Designing a minibinder against a response regulator transcription factor

An arginine stands out on one helix of the target, a response regulator transcription factor from Pseudomonadota. Its long, positively charged side chain lies beside a largely nonpolar surface.

Target sequence: MCDPSLSPCLIGIVDDERAVRRGLSNLLKSAGYRTECFASGEALLESGPREGIAILILDIKLGGLDGFEVQRRLADSGTCMPVIFVSSYGDEAVRKRAMDAGAFAFRSKPIDVDALLDDIETILEARRSAG

Starting binder, 72 residues: EELVLDLSAEDAEDFAAYASMAYRARVERYGGDYIIVTVEKGGRERRFVVNTRGRHVHPVRYFRRVVREFLR

Predicted structure:
Amino acid sequence: MCDPSLSPCLIGIVDDERAVRRGLSNLLKSAGYRTECFASGEALLESGPREGIAILILDIKLGGLDGFEVQRRLADSGTCMPVIFVSSYGDEAVRKRAMDAGAFAFRSKPIDVDALLDDIETILEARRSAG
Amino acid sequence: EELVLDLSAEDAEDFAAYASMAYRARVERYGGDYIIVTVEKGGRERRFVVNTRGRHVHPVRYFRRVVREFLR
Repeated sequence: MCDPSLSPCLIGIVDDERAVRRGLSNLLKSAGYRTECFASGEALLESGPREGIAILILDIKLGGLDGFEVQRRLADSGTCMPVIFVSSYGDEAVRKRAMDAGAFAFRSKPIDVDALLDDIETILEARRSAG
Repeated sequence: EELVLDLSAEDAEDFAAYASMAYRARVERYGGDYIIVTVEKGGRERRFVVNTRGRHVHPVRYFRRVVREFLR
């Protein structure tokens, strides 16, 4: 549960590259968010219900389950939060598949940090309006 | 041309992580006392020589500004 009036929102980060997890976590913390990092899709799925995660930043290319499969398994388990995919795969077909799967956004690596922060703010503004 | 940074070991790793996430970058470690972070932008390579024996005082906002200005 994310209560934007009192505490920072928790953002989940799934990426098998330690530098990317560390860079994203530090960036988001400096912007006022909390973060929880997972080195694999399996690690995220094994941590149980993620009802506290308001937004998931999810790498498509992972060493085990890929990001599309992770998203599918979360949906199957009843876990629903906005997903921003990130990917070294920059082609339009991968982007289209991500958006057709219901992702909020698709971002190529290297990550445009301003665009990512804007995505997060847009998601949180929409939640406040619906709420 | 190169930019020299004096950072703590932890901040140097944070800097390398920032560069790797936000740019096409390569990290090389030399002798355990410094690292070289090479960033590619616009077909040009730029280097940050990061001494890892400095003090811990730098936030991520500083990294964003320093890299952006140096690559300008």

All structures and binding outcomes described here are computed, and none has been measured.

At the start, the binder's first helix meets that arginine, target R22, through E10, D14 and A17. Further along, binder M21 lies against target V20, G23, L24, L27, I111 and V113. From the second helix, binder V60 rests on target N26 and L27, while binder R64 touches target V113 and pairs with D114.

Variant 1. Two swaps are made in the first helix: E13->G and A22->M. The predicted outcome for binding is a large decline. Binder E13 only grazes target R22, and binder A22 grazes target P110, I111 and V113. With the swaps, the binder cannot be placed reliably. Glycine may loosen the helix and methionine may crowd the target, but their effects cannot be separated.

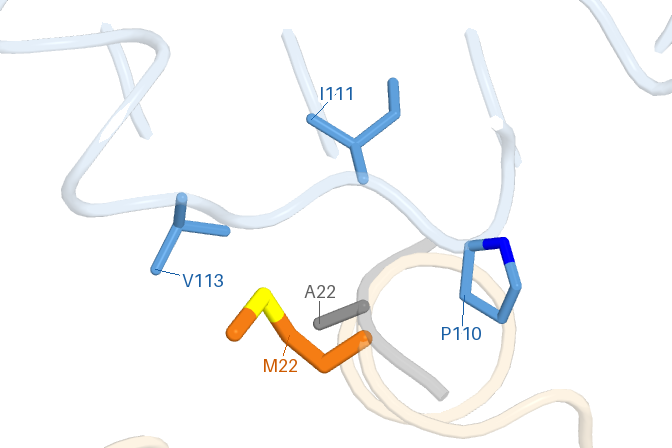
Binder A22->M, laid onto the earlier design's pose near target P110, I111 and V113, with the old side chain gray, the new one orange and target residues blue. Each close-up shows one of several predicted models, with close polar atoms joined by dashes; a bond that most other predictions lack is treated as absent in the text.

Variant 2. For D14->N in the first helix, the direction of predicted binding is steeply downward. The aspartate forms a salt bridge with target R22 and a hydrogen bond to N26. Asparagine hydrogen-bonds to both but has no charge, which suggests that the charge matters. Binder E10 also loses its backbone hydrogen bond to target R22, and binder A17 leaves target A19, although binder V60 gains target S30.

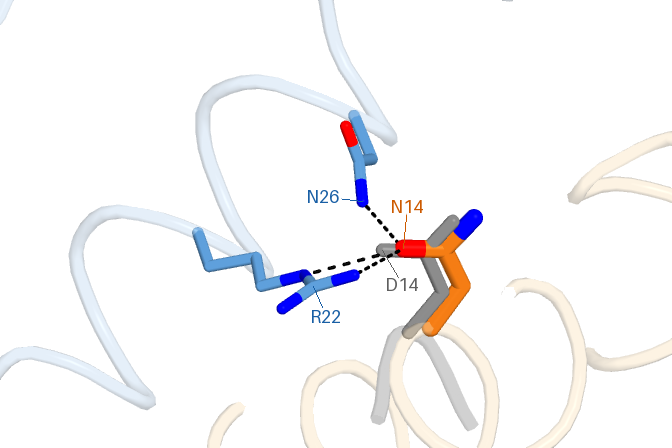
Binder D14->N beside target R22 and N26.

Variant 3. If A17->D is introduced, the computed verdict for binding is improvement. Like alanine, the aspartate sits against target A19 and R22, and it adds a salt bridge to R22 that probably explains the gain. Binder V60 reaches target S30, while binder E10 gives up its backbone hydrogen bond. The swap is carried forward.

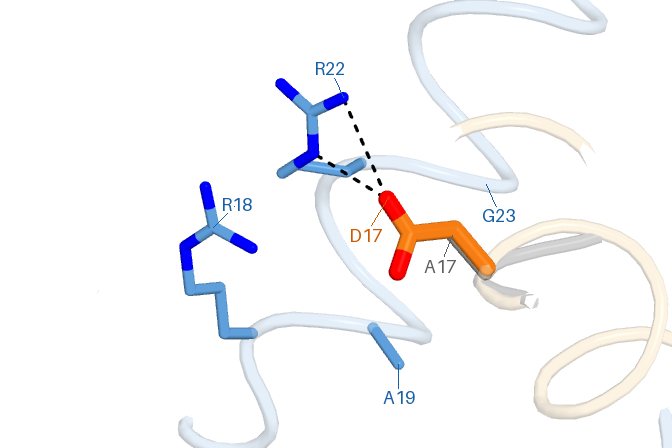
Binder A17->D with target R18, A19, R22 and G23.

Variant 4. G42->N in a binder loop is expected to leave affinity about the same. Neither residue makes steady contact with the target, and the swap is not kept.

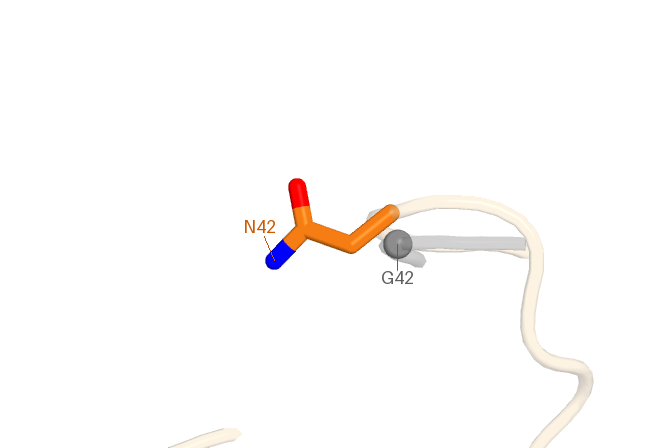
Binder G42->N, with no target residue close enough to draw.

Variant 5. Following D17->S, Y18->F and R24->E, the target is predicted to be bound less well than by the best design so far. Serine still touches target A19 and R22 but loses the salt bridge. Binder F18 keeps a faint contact with target G23 and drops the one with V113, while binder E24, in a loop, settles against target P110. The missing bridge is a plausible cause, though it is not isolated here.

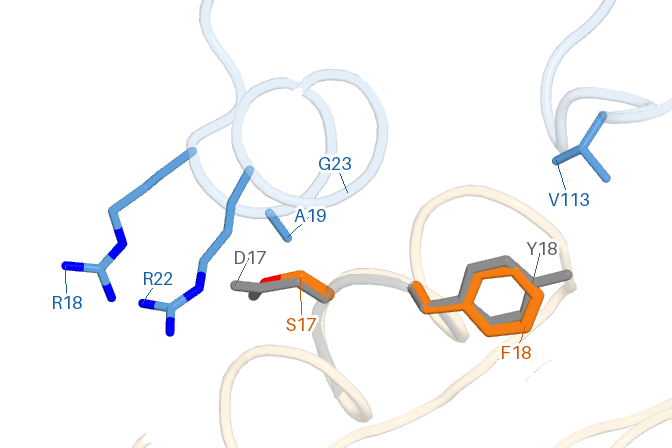
Binder D17->S and Y18->F with target R18, A19, R22, G23 and V113.

Variant 6. One swap is made in the binder: A22->V. The modelled outcome is a large decline in binding. Alanine just brushes target P110, I111 and V113, and with valine no dependable bound arrangement emerges. Taken with the methionine variant, this suggests that there is room here only for a small side chain.

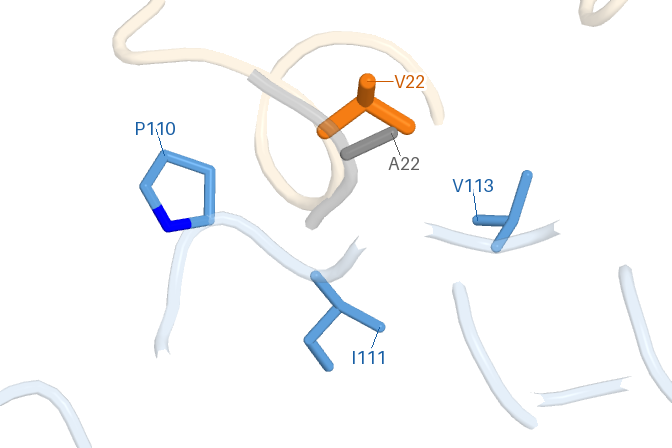
Binder A22->V near target P110, I111 and V113.

Variant 7. With R64->F in the second helix, predicted binding moves sharply downward. Arginine forms a salt bridge with target D114, whereas phenylalanine merely skims target L27 and V113. Binder R24 gains contact with target P110, but these contacts seem a poor exchange for the charge pair.

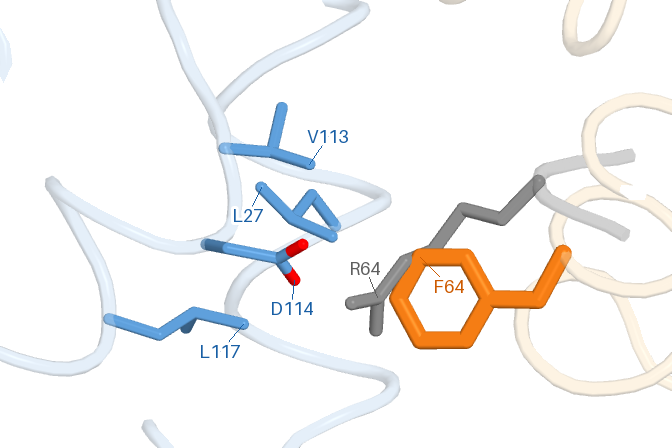
Binder R64->F with target L27, V113, D114 and L117.

Variant 8. If D17->F, A22->V and R24->F are introduced, the predicted verdict is severe impairment of binding. The original residues supply the salt bridge to target R22 and light contacts around target P110, and the variant has no reliable placement. A22->V is already damaging alone in the predictions, so the share of either phenylalanine is unknown.

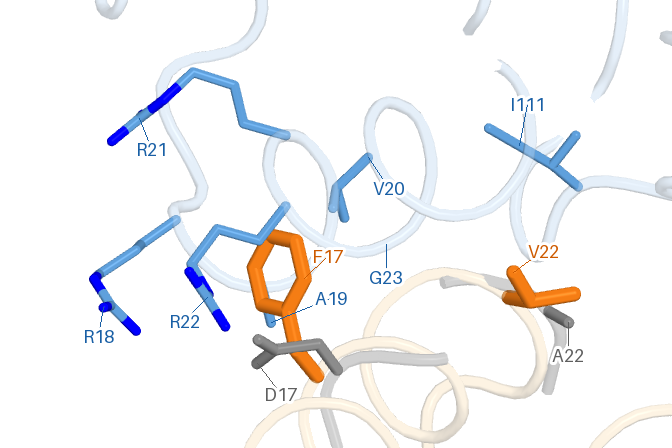
Binder D17->F and A22->V, laid onto the earlier design's pose near target R18, A19, R22 and I111.

Variant 9. D17->Y in the binder is expected to lower affinity greatly. Tyrosine cannot replace the aspartate's salt bridge to target R22, and no convincing complex is found. Since uncharged alanine does allow a complex, the bulk of the ring probably adds to the cost of losing the charge.

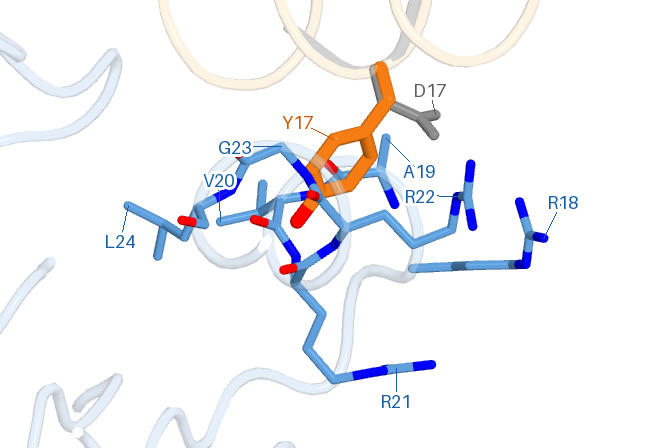
Binder D17->Y, laid onto the earlier design's pose beside target residues R18 through L24.

Variant 10. Following M21->I, the target is predicted to be held more weakly than by the best design so far. Isoleucine keeps the contacts with target V20, G23, L24 and L27, and the backbone-to-backbone hydrogen bond with I111. It no longer packs against target I111 and V113. A shorter, branched side chain apparently cannot span this nonpolar surface as flexible methionine does.

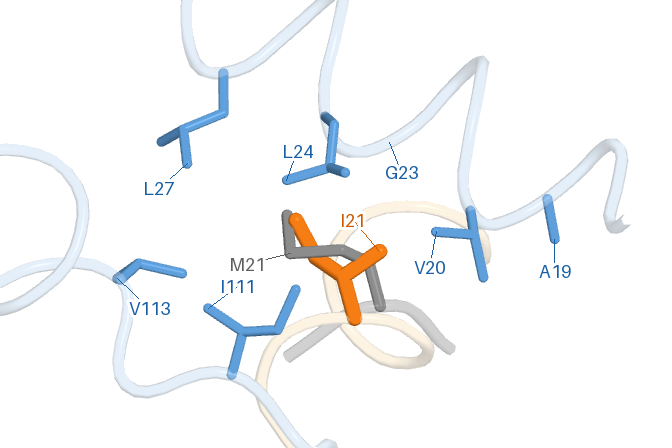
Binder M21->I among target V20, G23, L24, L27, I111 and V113.

Variant 11. Two swaps are made together: Y18->F and M21->A. The computed outcome is a large decline in binding. Binder Y18 lightly touches target G23 and V113, while binder M21 covers the nonpolar surface, and the variant's position on the target becomes uncertain. Removing most of the methionine side chain is the likelier cause, though Y18->F may contribute.

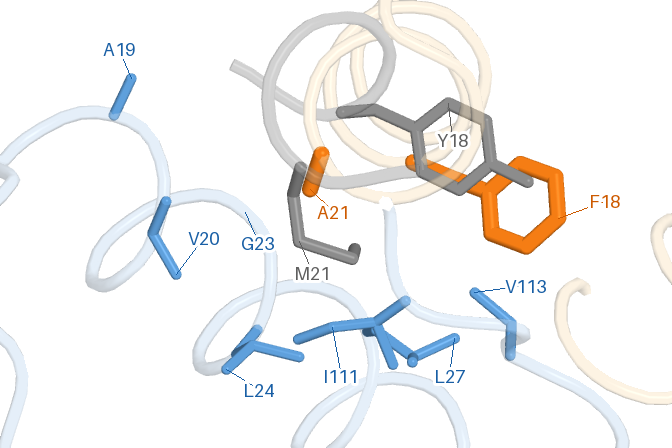
Binder M21->A and Y18->F among target V20, G23, L24, L27, I111 and V113.

Variant 12. For R24->K with V60->P, the direction of predicted binding is downward. Lysine grazes target P110 just as arginine does. Proline keeps valine's contact with target N26 but loses L27 and S30, and it may also disturb the second helix. The contacts point toward the proline, without a single swap to confirm it.

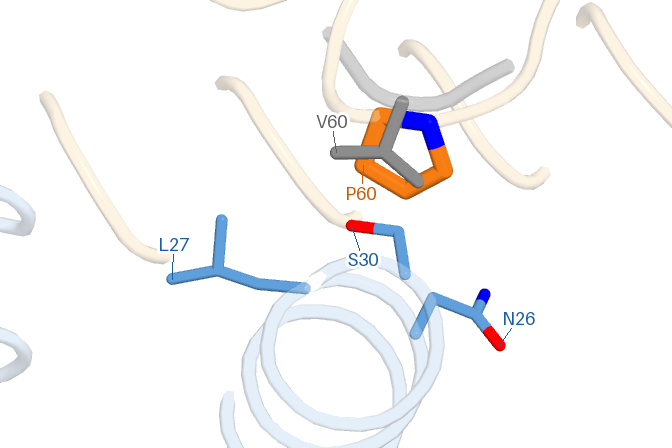
Binder V60->P with target N26, L27 and S30.

Variant 13. If Y18->V is introduced, the modelled verdict is severe impairment of binding. Tyrosine only brushes target G23 and V113, yet with valine the binder has no trustworthy placement. Such light contacts do not explain the loss. The ring may support the binder's own fold, or valine may suit the helix poorly.

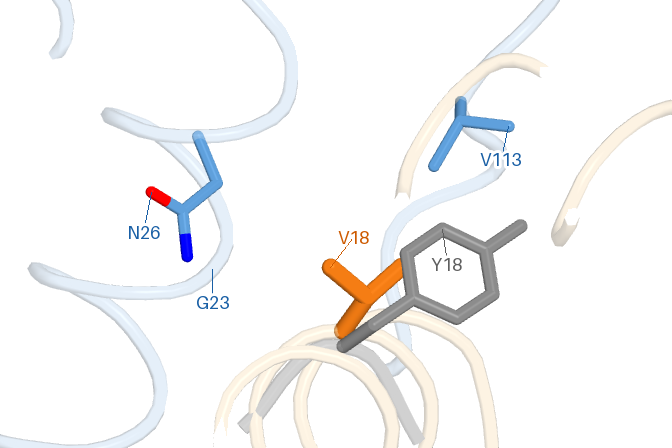
Binder Y18->V near target G23, N26 and V113.

Variant 14. A19->L in the binder's first helix, with V67->A in its second, is expected to raise affinity. Neither position touches the target steadily before or after, so the contacts offer no explanation. Better packing within the binder is one possibility. Both swaps are carried forward.

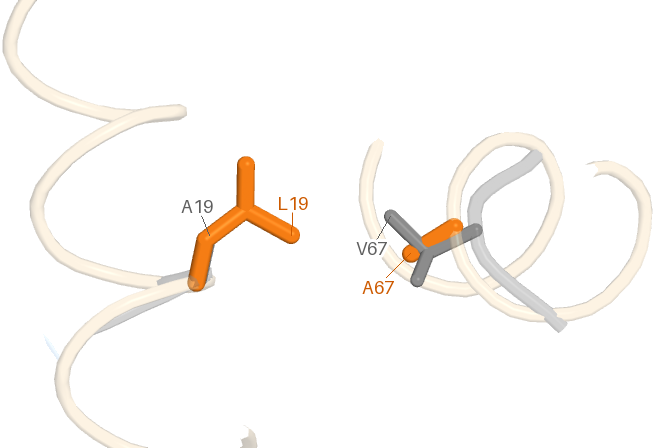
Binder A19->L and V67->A, with no target residue close enough to draw.

Variant 15. Following L7->M, S20->L and I35->L, the target is predicted to be bound better than by the best design so far. Binder positions 7 and 35 lie on strands and make no steady target contact. In the first helix, serine grazes target A19 and V20, whereas leucine rests against A19. Binder M21 meanwhile loses target L27. The new nonpolar contact may help, but no swap can be credited alone, and all three are kept.

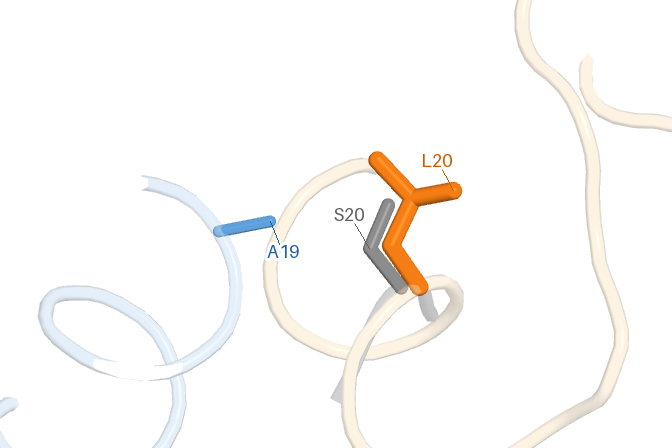
Binder S20->L beside target A19.

Variant 16. One swap is made in the binder: D17->N. The predicted outcome for binding is a decline. In the best design so far, D17 forms salt bridges with target R18 as well as R22. Asparagine keeps the packing against target A19 and R22 but loses the bridges, although binder D14 gains a hydrogen bond to target N26. The two side chains are similar in shape, so charge is the likely difference.

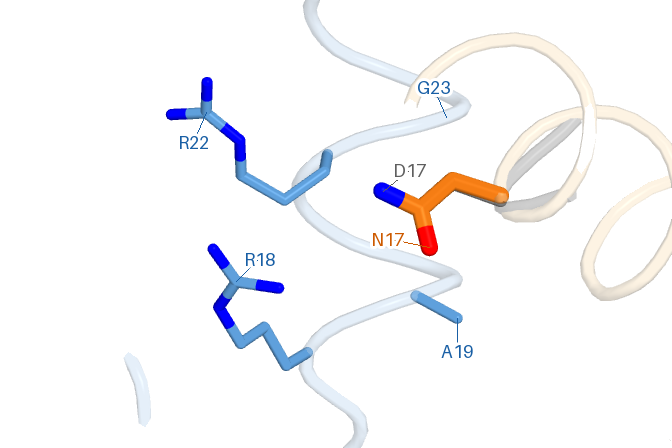
Binder D17->N with target R18, A19, R22 and G23.

The best design overall is variant 15, which carries L7->M, A17->D, A19->L, S20->L, I35->L and V67->A. It is predicted to bind far better than the starting design, and its interface is modelled with confidence.

Final sequence: EELVLDMSAEDAEDFADYLLMAYRARVERYGGDYLIVTVEKGGRERRFVVNTRGRHVHPVRYFRRVAREFLR

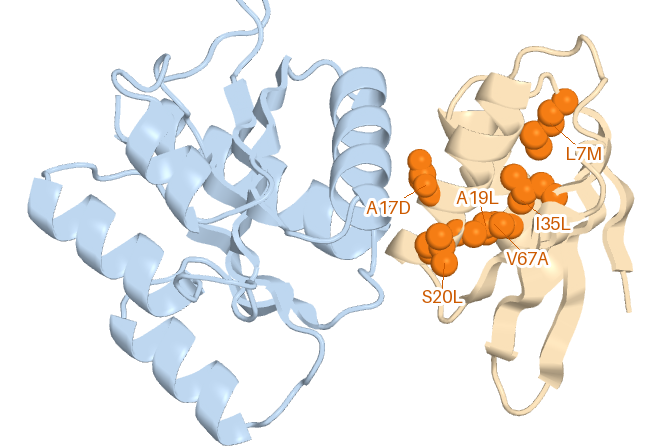
The whole final complex, with the target pale blue, the binder pale orange and side chains that differ from the start as orange spheres.

Against this target, the predictions favor a nonpolar center flanked by complementary charges. At the center, binder position 21 needs a long, flexible side chain such as methionine to reach from target V20, G23 and L24 across to I111 and V113. On one flank, binder aspartates 14 and 17 pair with target R22, and the latter also with R18. On the other, binder R64 and R68 pair with target D114, though R68 is never varied. Binder L20 on target A19 and binder V60 on target N26, L27 and S30 complete the interface.

The predictions also favor keeping a small alanine at binder position 22 and the tyrosine at 18. They argue against removing the charge at 14, 17 or 64, placing an aromatic ring at 17, shortening the side chain at 21 and, less certainly, putting proline at 60.